A protein surface made of small hydrophobic side chains and an exposed strand, with charges around the rim, poses a problem of fit: a binder must cover the nonpolar patch while accommodating the polar groups beside it. Here that surface belongs to the phosphocarrier protein HPr from Arthrobacter, and the binder is a nanobody. All structures are modeled, and the effects on binding are estimates that no experiment has tested.

Target sequence: MEVSVVVANPRGVHAMLAVRIAAIADGFSGRVFLRLASDPNHSVDASQVTSILSLGAGTDEVVTISCDGPGAEKTVAALVAVLTDVD

Starting nanobody: EVQLVESGGGLVQTGGSLRLSCTASGSISSFYLMGWYRQVPGTQYELVAGIFSDGSTAYEDSVKGRFTISRDNAKNTLYLQMNSLKPEDTGMYYCAGYSESTLSQSWGQGTQVTVSS

A model of the two together, with the target as the first chain:
Amino acid sequence: MEVSVVVANPRGVHAMLAVRIAAIADGFSGRVFLRLASDPNHSVDASQVTSILSLGAGTDEVVTISCDGPGAEKTVAALVAVLTDVD
Amino acid sequence: EVQLVESGGGLVQTGGSLRLSCTASGSISSFYLMGWYRQVPGTQYELVAGIFSDGSTAYEDSVKGRFTISRDNAKNTLYLQMNSLKPEDTGMYYCAGYSESTLSQSWGQGTQVTVSS
């Protein structure tokens, strides 16, 4: 399943947000990928904080979550909340 | 923007039940995902339950079998039936709706649930 969200945080996907994302991705049995909608050929593994930060997702940019397998719905629902959080 | 208003929180004893409601100012059928989230102030939000536009549901493991998410599109209302409540269920419960048309989430103001031992 894929879901896209606008990053609402005025600091973008910064280190604290990346830590929250990685923790949720680690709870998933499969793999979670993030990409910028503006760069569809560059996906990063959401379980790695440094990979999430390398995405360079700024405020108001669109991030796509890709997550498949058992528990994907729970994982996506949790990630949507984090990516739309303003701190 | 669709506004969300939660109700139904309160104080209840361990083993009790509560039903939370979330009423939208507009059509909830526009939401791809609606959910209930909870937190103790100063902590991170935790997903409690989610429901997708195709009717599929997701639950946090500690609430499975005790909580039921549902929605009534005709009434523009999301529900959370909470049974067999435990003190660890105490927190502020927020309703949220995610729209694919705006790629954003609307949040309610929260309703307090307190479970006494």

Numbering is sequential along each chain and follows no antibody scheme. At the start, binder Leu33, Tyr37, Leu47, Phe52 and Trp107 lie along the target helix that carries Glu73, Lys74, Ala77, Val80 and Ala81. The binder's CDR3 loop reaches the target strand containing Val3 to Val6. Each round makes substitutions in the running best, which is initially this design.

In round 1, as a result of Y32K/F52A/Y98F, much predicted affinity is lost. Binder Tyr32 originally rests on target Val3, Phe52 on target Met1 and Glu73, and Tyr98 hydrogen bonds to the backbone of target Ser4. The variant has no reliable pose. Removing two rings and a hydroxyl plausibly costs both packing and polar contact, but the effects cannot be separated.

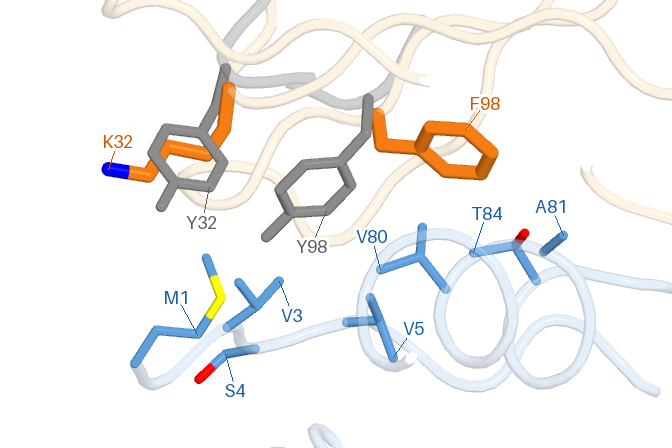
Y98F and Y32K are overlaid on the earlier pose near target Val3, Ser4 and Val80, with old side chains gray, new ones orange and target residues blue. Here and below, any dashes link polar atoms that lie close in one sampled model; the discussion ignores those that don't recur across predictions.

In round 2, Y32F/A58V/Q105G strengthens predicted binding to the target. Binder Phe32 keeps the contact with target Val3, Val58 puts more hydrocarbon than alanine against target Glu73 and Lys74, and Gly105 largely gives up target Thr84. Even charged side chains have nonpolar stems, which may suit valine. Elsewhere, binder Ser56 gains a hydrogen bond to target Glu73, although binder Asp54 brings a like charge close. Binder Tyr98 trades target Val3 and Ser4 for Ala81, and binder Leu33 leaves target Val80. No single substitution can take the credit, and all three are carried forward.

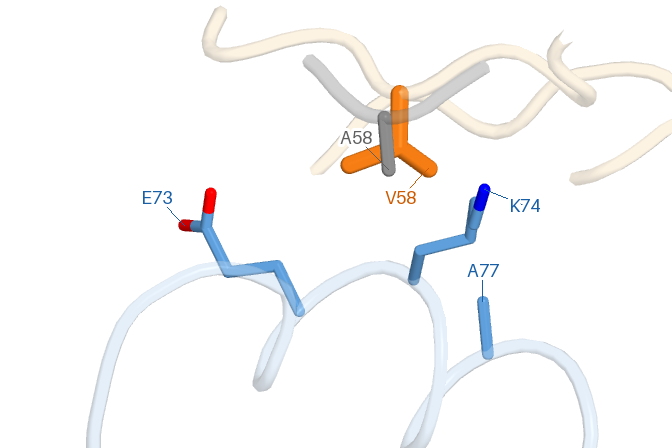
A58V is shown beside target Glu73, Lys74 and Ala77.

In round 3, incorporating F52Y/S56E/Y59L is not expected to alter affinity appreciably. Binder Tyr52 adds hydrogen bonds to the target backbone at Glu73 and Ala77, but Glu56 replaces a hydrogen bond to target Glu73 with a like-charge approach. Gain and penalty may cancel. Binder position 59 only grazes target Lys74 either way, and the running best stands.

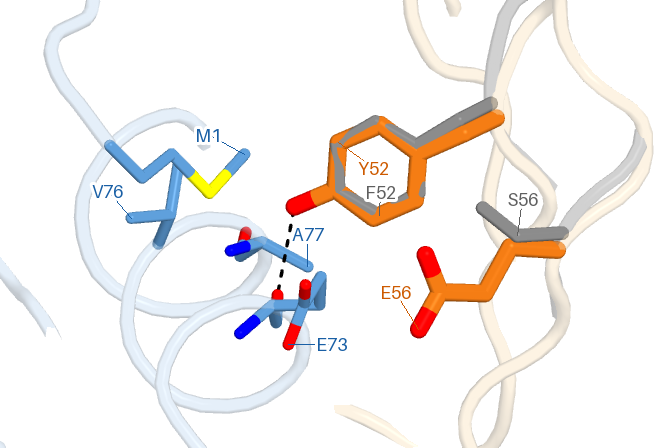
F52Y and S56E are shown with target Met1, Glu73 and Ala77.

In round 4, the binder with F32V/Y98F/G105Q is predicted to underperform the running best by a wide margin. Binder Phe32 had covered target Val3, and Tyr98 target Val80, Ala81 and Thr84; now no dependable pose emerges. Both variants with Y98F fare badly, which hints that a ring here needs its hydroxyl, though neither isolates the change.

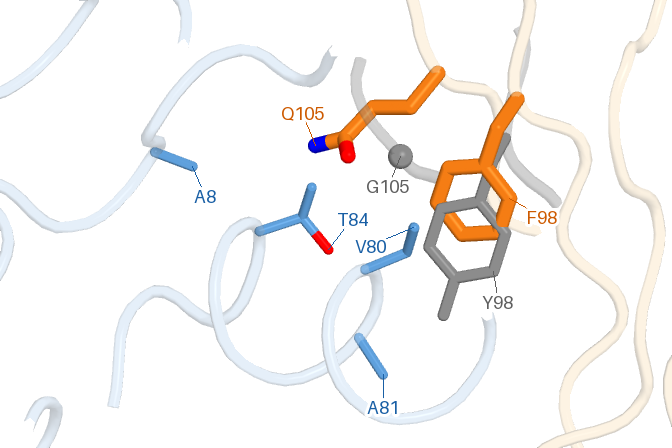
Y98F and G105Q are shown near target Val80, Ala81 and Thr84.

In round 5, as a result of F52R/V58K/Y98S, computed affinity falls sharply. The nanobody adopts a different pose. Binder positions 52 and 58 leave target Glu73: Arg52 forms a salt bridge with target Asp85 while approaching the like charge of target Arg20, and Lys58 meets target Val86. Binder Ser98 scarcely reaches the helix. A new salt bridge evidently need not repay the loss of the original packing.

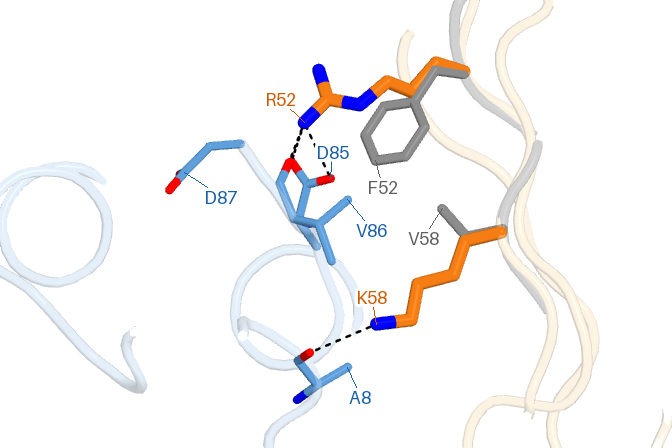
V58K and F52R are shown near target Asp85 and Val86, with the old binder overlaid on the new pose.

In round 6, F52M/V58S greatly weakens modeled binding. Binder Phe52 and Val58 had together covered target Glu73 and Lys74, and the variant cannot be placed with confidence. Flexible methionine and small, polar serine probably make a poorer cover for those side-chain stems.

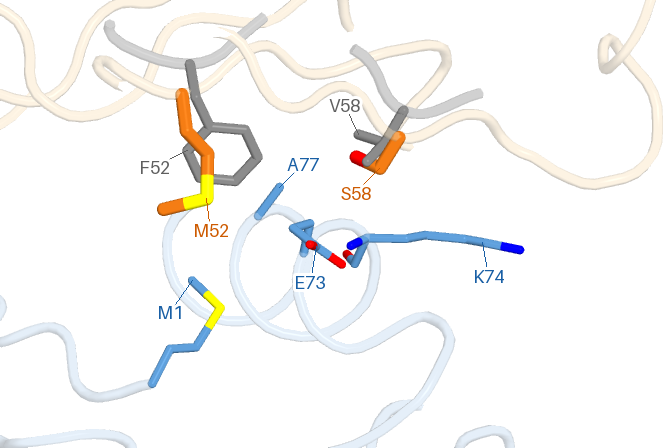
V58S and F52M are shown with target Met1, Glu73 and Lys74.

In round 7, incorporating V58N/T102Y is expected to reduce affinity severely, and no clear pose remains. Asparagine puts an amide where binder Val58 met target Glu73 and Lys74, while tyrosine adds bulk where binder Thr102 only brushed target Val6. Either could be responsible.

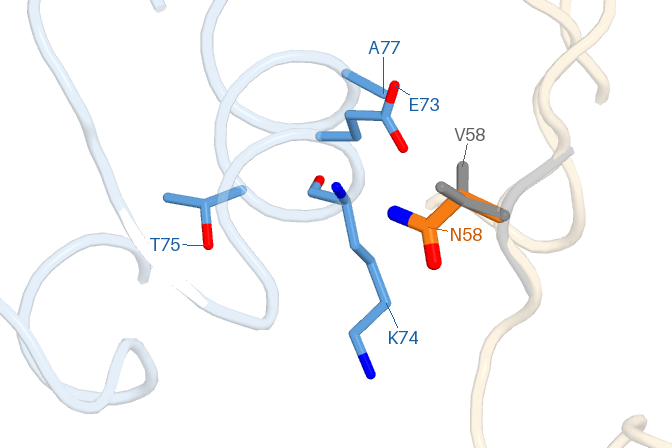
V58N is overlaid on the earlier pose beside target Glu73, Lys74 and Ala77.

In round 8, the binder with Y98V/S104Q is predicted to outbind the running best. Binder Val98 only skims target Val5, Val80 and Thr84, where tyrosine had pressed against the helix. Binder Gln104 lies against target Val6, whereas serine had no steady contact. Binder Leu33 also regains target Val80, and binder Trp107 reaches target Asp85. A smaller residue at 98 may let its neighbors settle, or the longer one at 104 may supply the gain. Both substitutions are carried forward.

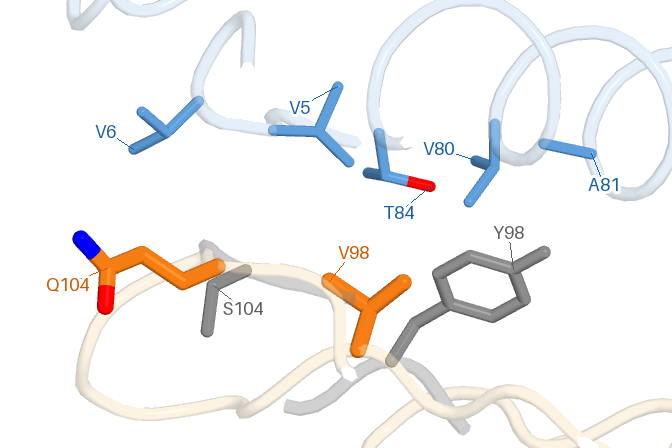
Y98V and S104Q are shown with target Val5, Val6, Val80 and Thr84.

In round 9, as a result of F32V/S56R, predicted affinity is neither clearly gained nor lost. Binder Arg56 turns the hydrogen bond to target Glu73 into a salt bridge, but Val32 nearly loses target Val3, and Trp107 leaves target Asp85. Better charge pairing may offset poorer packing. Neither substitution is kept.

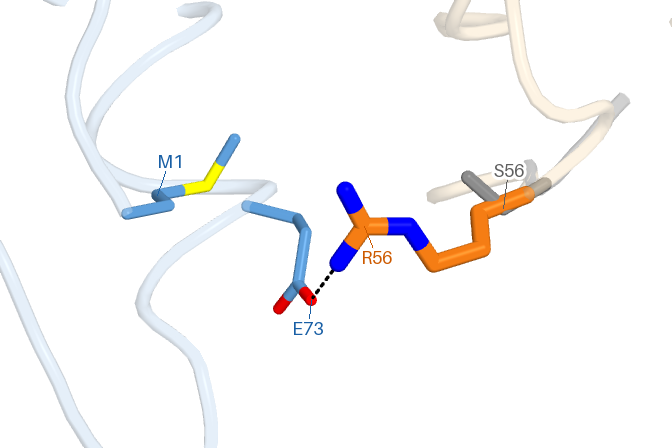
S56R is shown beside target Met1 and Glu73.

In round 10, F32W/Y59K/G105L markedly weakens computed binding and leaves the pose uncertain. Tryptophan enlarges the binder ring on target Val3, leucine adds bulk near target Thr84, and lysine brings positive charge toward target Lys74. Crowding and repulsion are both plausible causes.

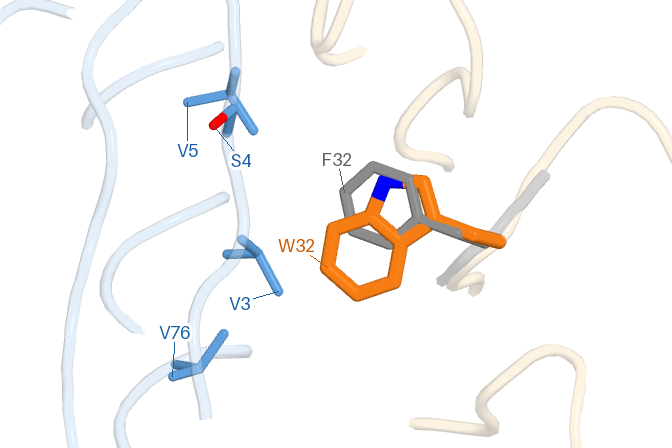
F32W is overlaid on the earlier pose near target Val3, Val5 and Val76.

In round 11, incorporating F32P/L33V/G105Q is predicted to reduce affinity greatly, with no trustworthy pose. Binder Phe32 and Leu33 had spanned target Val3, Ala77 and Val80. Proline restricts the backbone and valine has less reach than leucine, so CDR1 may no longer bridge strand and helix. The loss of binder Gly105 may also contribute.

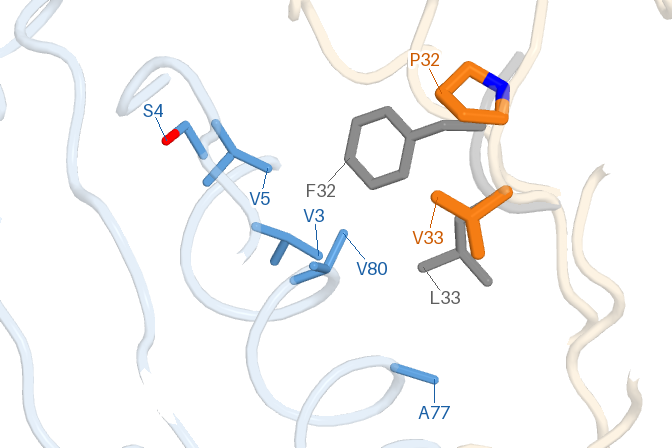
L33V and F32P are overlaid on the earlier pose near target Val3, Ala77 and Val80.

In round 12, the binder with F32V/V58I falls far below the running best in predicted binding, and its placement is unresolved. Since F32V is tolerated in round 9, suspicion falls on binder Ile58, whose extra carbon may fit poorly against target Glu73 and Lys74. However, binder Arg56 may have masked a cost of F32V in that round. The contacts alone do not explain so large a drop.

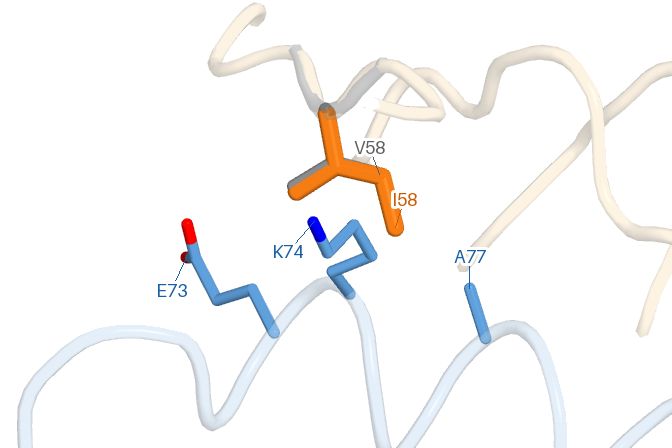
V58I is overlaid on the earlier pose beside target Glu73, Lys74 and Ala77.

In round 13, as a result of F32L/L33Y/Y59R, a great deal of modeled affinity is lost, along with any convincing pose. Binder Leu33 had fitted against target Ala77 and Val80, where tyrosine may be too large. Losing the ring on target Val3 and adding a positive charge near target Lys74 could matter too.

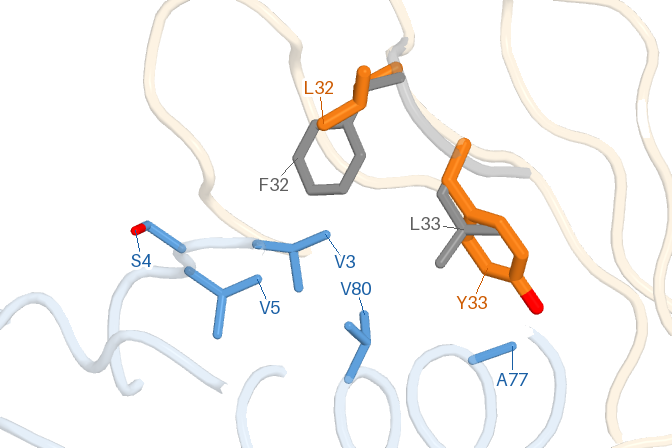
L33Y and F32L are overlaid on the earlier pose near target Val3, Ala77 and Val80.

In round 14, F52L/V98R/G105R drastically weakens predicted binding. The binder loses its ring on target Met1 and Glu73, and arginines replace two small residues near target Thr84. There is no reliable pose to inspect, but long, charged side chains are probably costly to bury beside target Val5 and Val80.

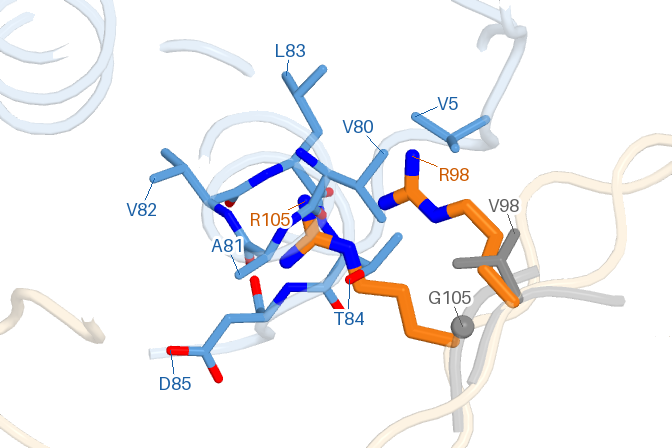
V98R and G105R are overlaid on the earlier pose near target Val5, Val80 and Thr84.

In round 15, incorporating L33G/V98Y/L103M is expected to reduce affinity steeply, and the model settles on no firm pose. Glycine removes the binder side chain that met target Ala77 and Val80, and methionine replaces binder Leu103 against target Ser4 and Val5. Earlier running bests accommodate Tyr98, so the lost leucines are the likelier causes.

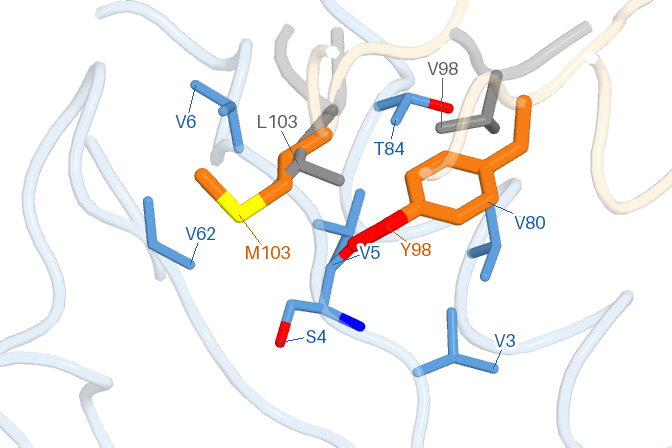
V98Y and L103M are shown with target Ser4, Val5, Val6 and Val80.

In round 16, the binder with F52L/V58F is computed to underperform the running best badly, with no credible pose. It gives up the ring on target Met1 and Glu73 and gains one where binder Val58 met target Glu73 and Lys74. Both positions remain hydrophobic, which suggests that shape matters as well as nonpolar character.

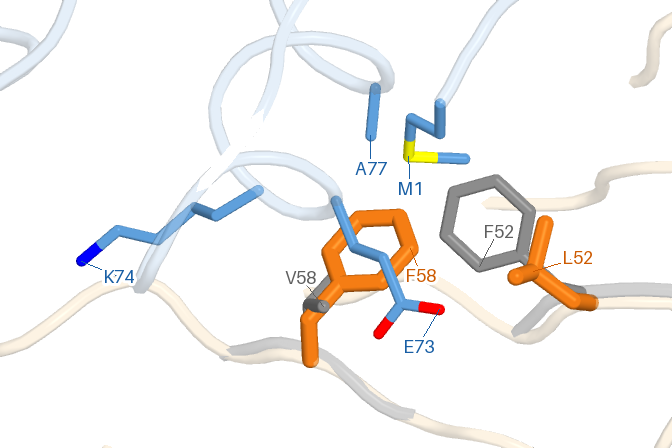
V58F and F52L are overlaid on the earlier pose near target Met1, Glu73 and Lys74.

In round 17, as a result of V98Y/Q104L/G105N, predicted affinity drops heavily and the pose is in doubt. Leucine replaces binder Gln104 on target Val6, while binder positions 98 and 105, previously in faint contact with target Thr84, both grow. Crowding or lost backbone freedom may distort CDR3.

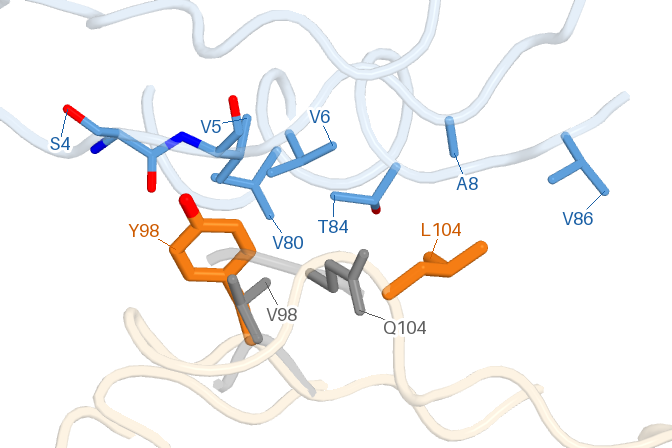
V98Y and Q104L are overlaid on the earlier pose near target Val6, Val80 and Thr84.

The best design overall comes from round 8. It carries Y32F/A58V/Y98V/S104Q/Q105G, has a confidently modeled interface, and is predicted to bind better than the start.

Final nanobody: EVQLVESGGGLVQTGGSLRLSCTASGSISSFFLMGWYRQVPGTQYELVAGIFSDGSTVYEDSVKGRFTISRDNAKNTLYLQMNSLKPEDTGMYYCAGVSESTLQGSWGQGTQVTVSS

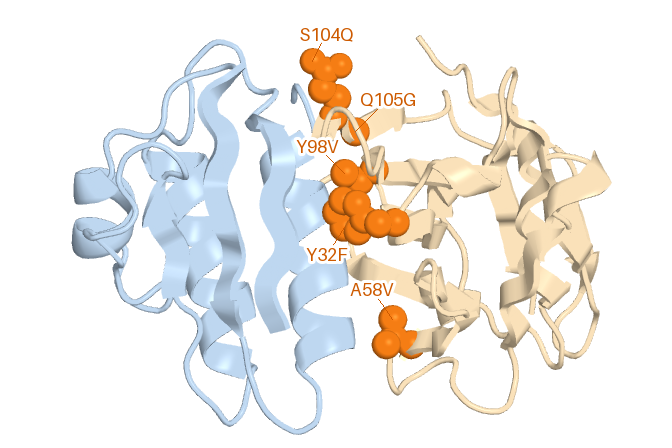
The whole final complex is shown with the target pale blue, the binder pale orange and the side chains that differ from the start as orange spheres.

The predictions favor a binder that covers the target helix with well-fitted hydrophobic side chains: Leu33 on target Ala77 and Val80, Leu47 on target Lys74, Ala77 and Ala78, and Tyr37 and Trp107 on target Ala81. Polar contacts accompany this packing. Binder Tyr37 hydrogen bonds to the backbone of target Ala77, Trp107 to target Thr84, and Asp61 pairs with target Lys74, though these framework residues are never varied. Along the strand, binder Leu103 makes a backbone hydrogen bond with target Val6, and binder Gln104 rests on the same residue.

Among the varied binder positions, the favored combination has phenylalanine at 32, an aromatic ring at 52, a hydrogen-bond donor at 56 for target Glu73, a compact valine at 58, and small residues at 98 and 105. The predictions disfavor variants that remove the ring at 52, replace Leu33, make 58 polar or larger, or put arginines beside the nonpolar patch. Because substitutions always come in groups, each of these preferences is an inference from the combinations tried.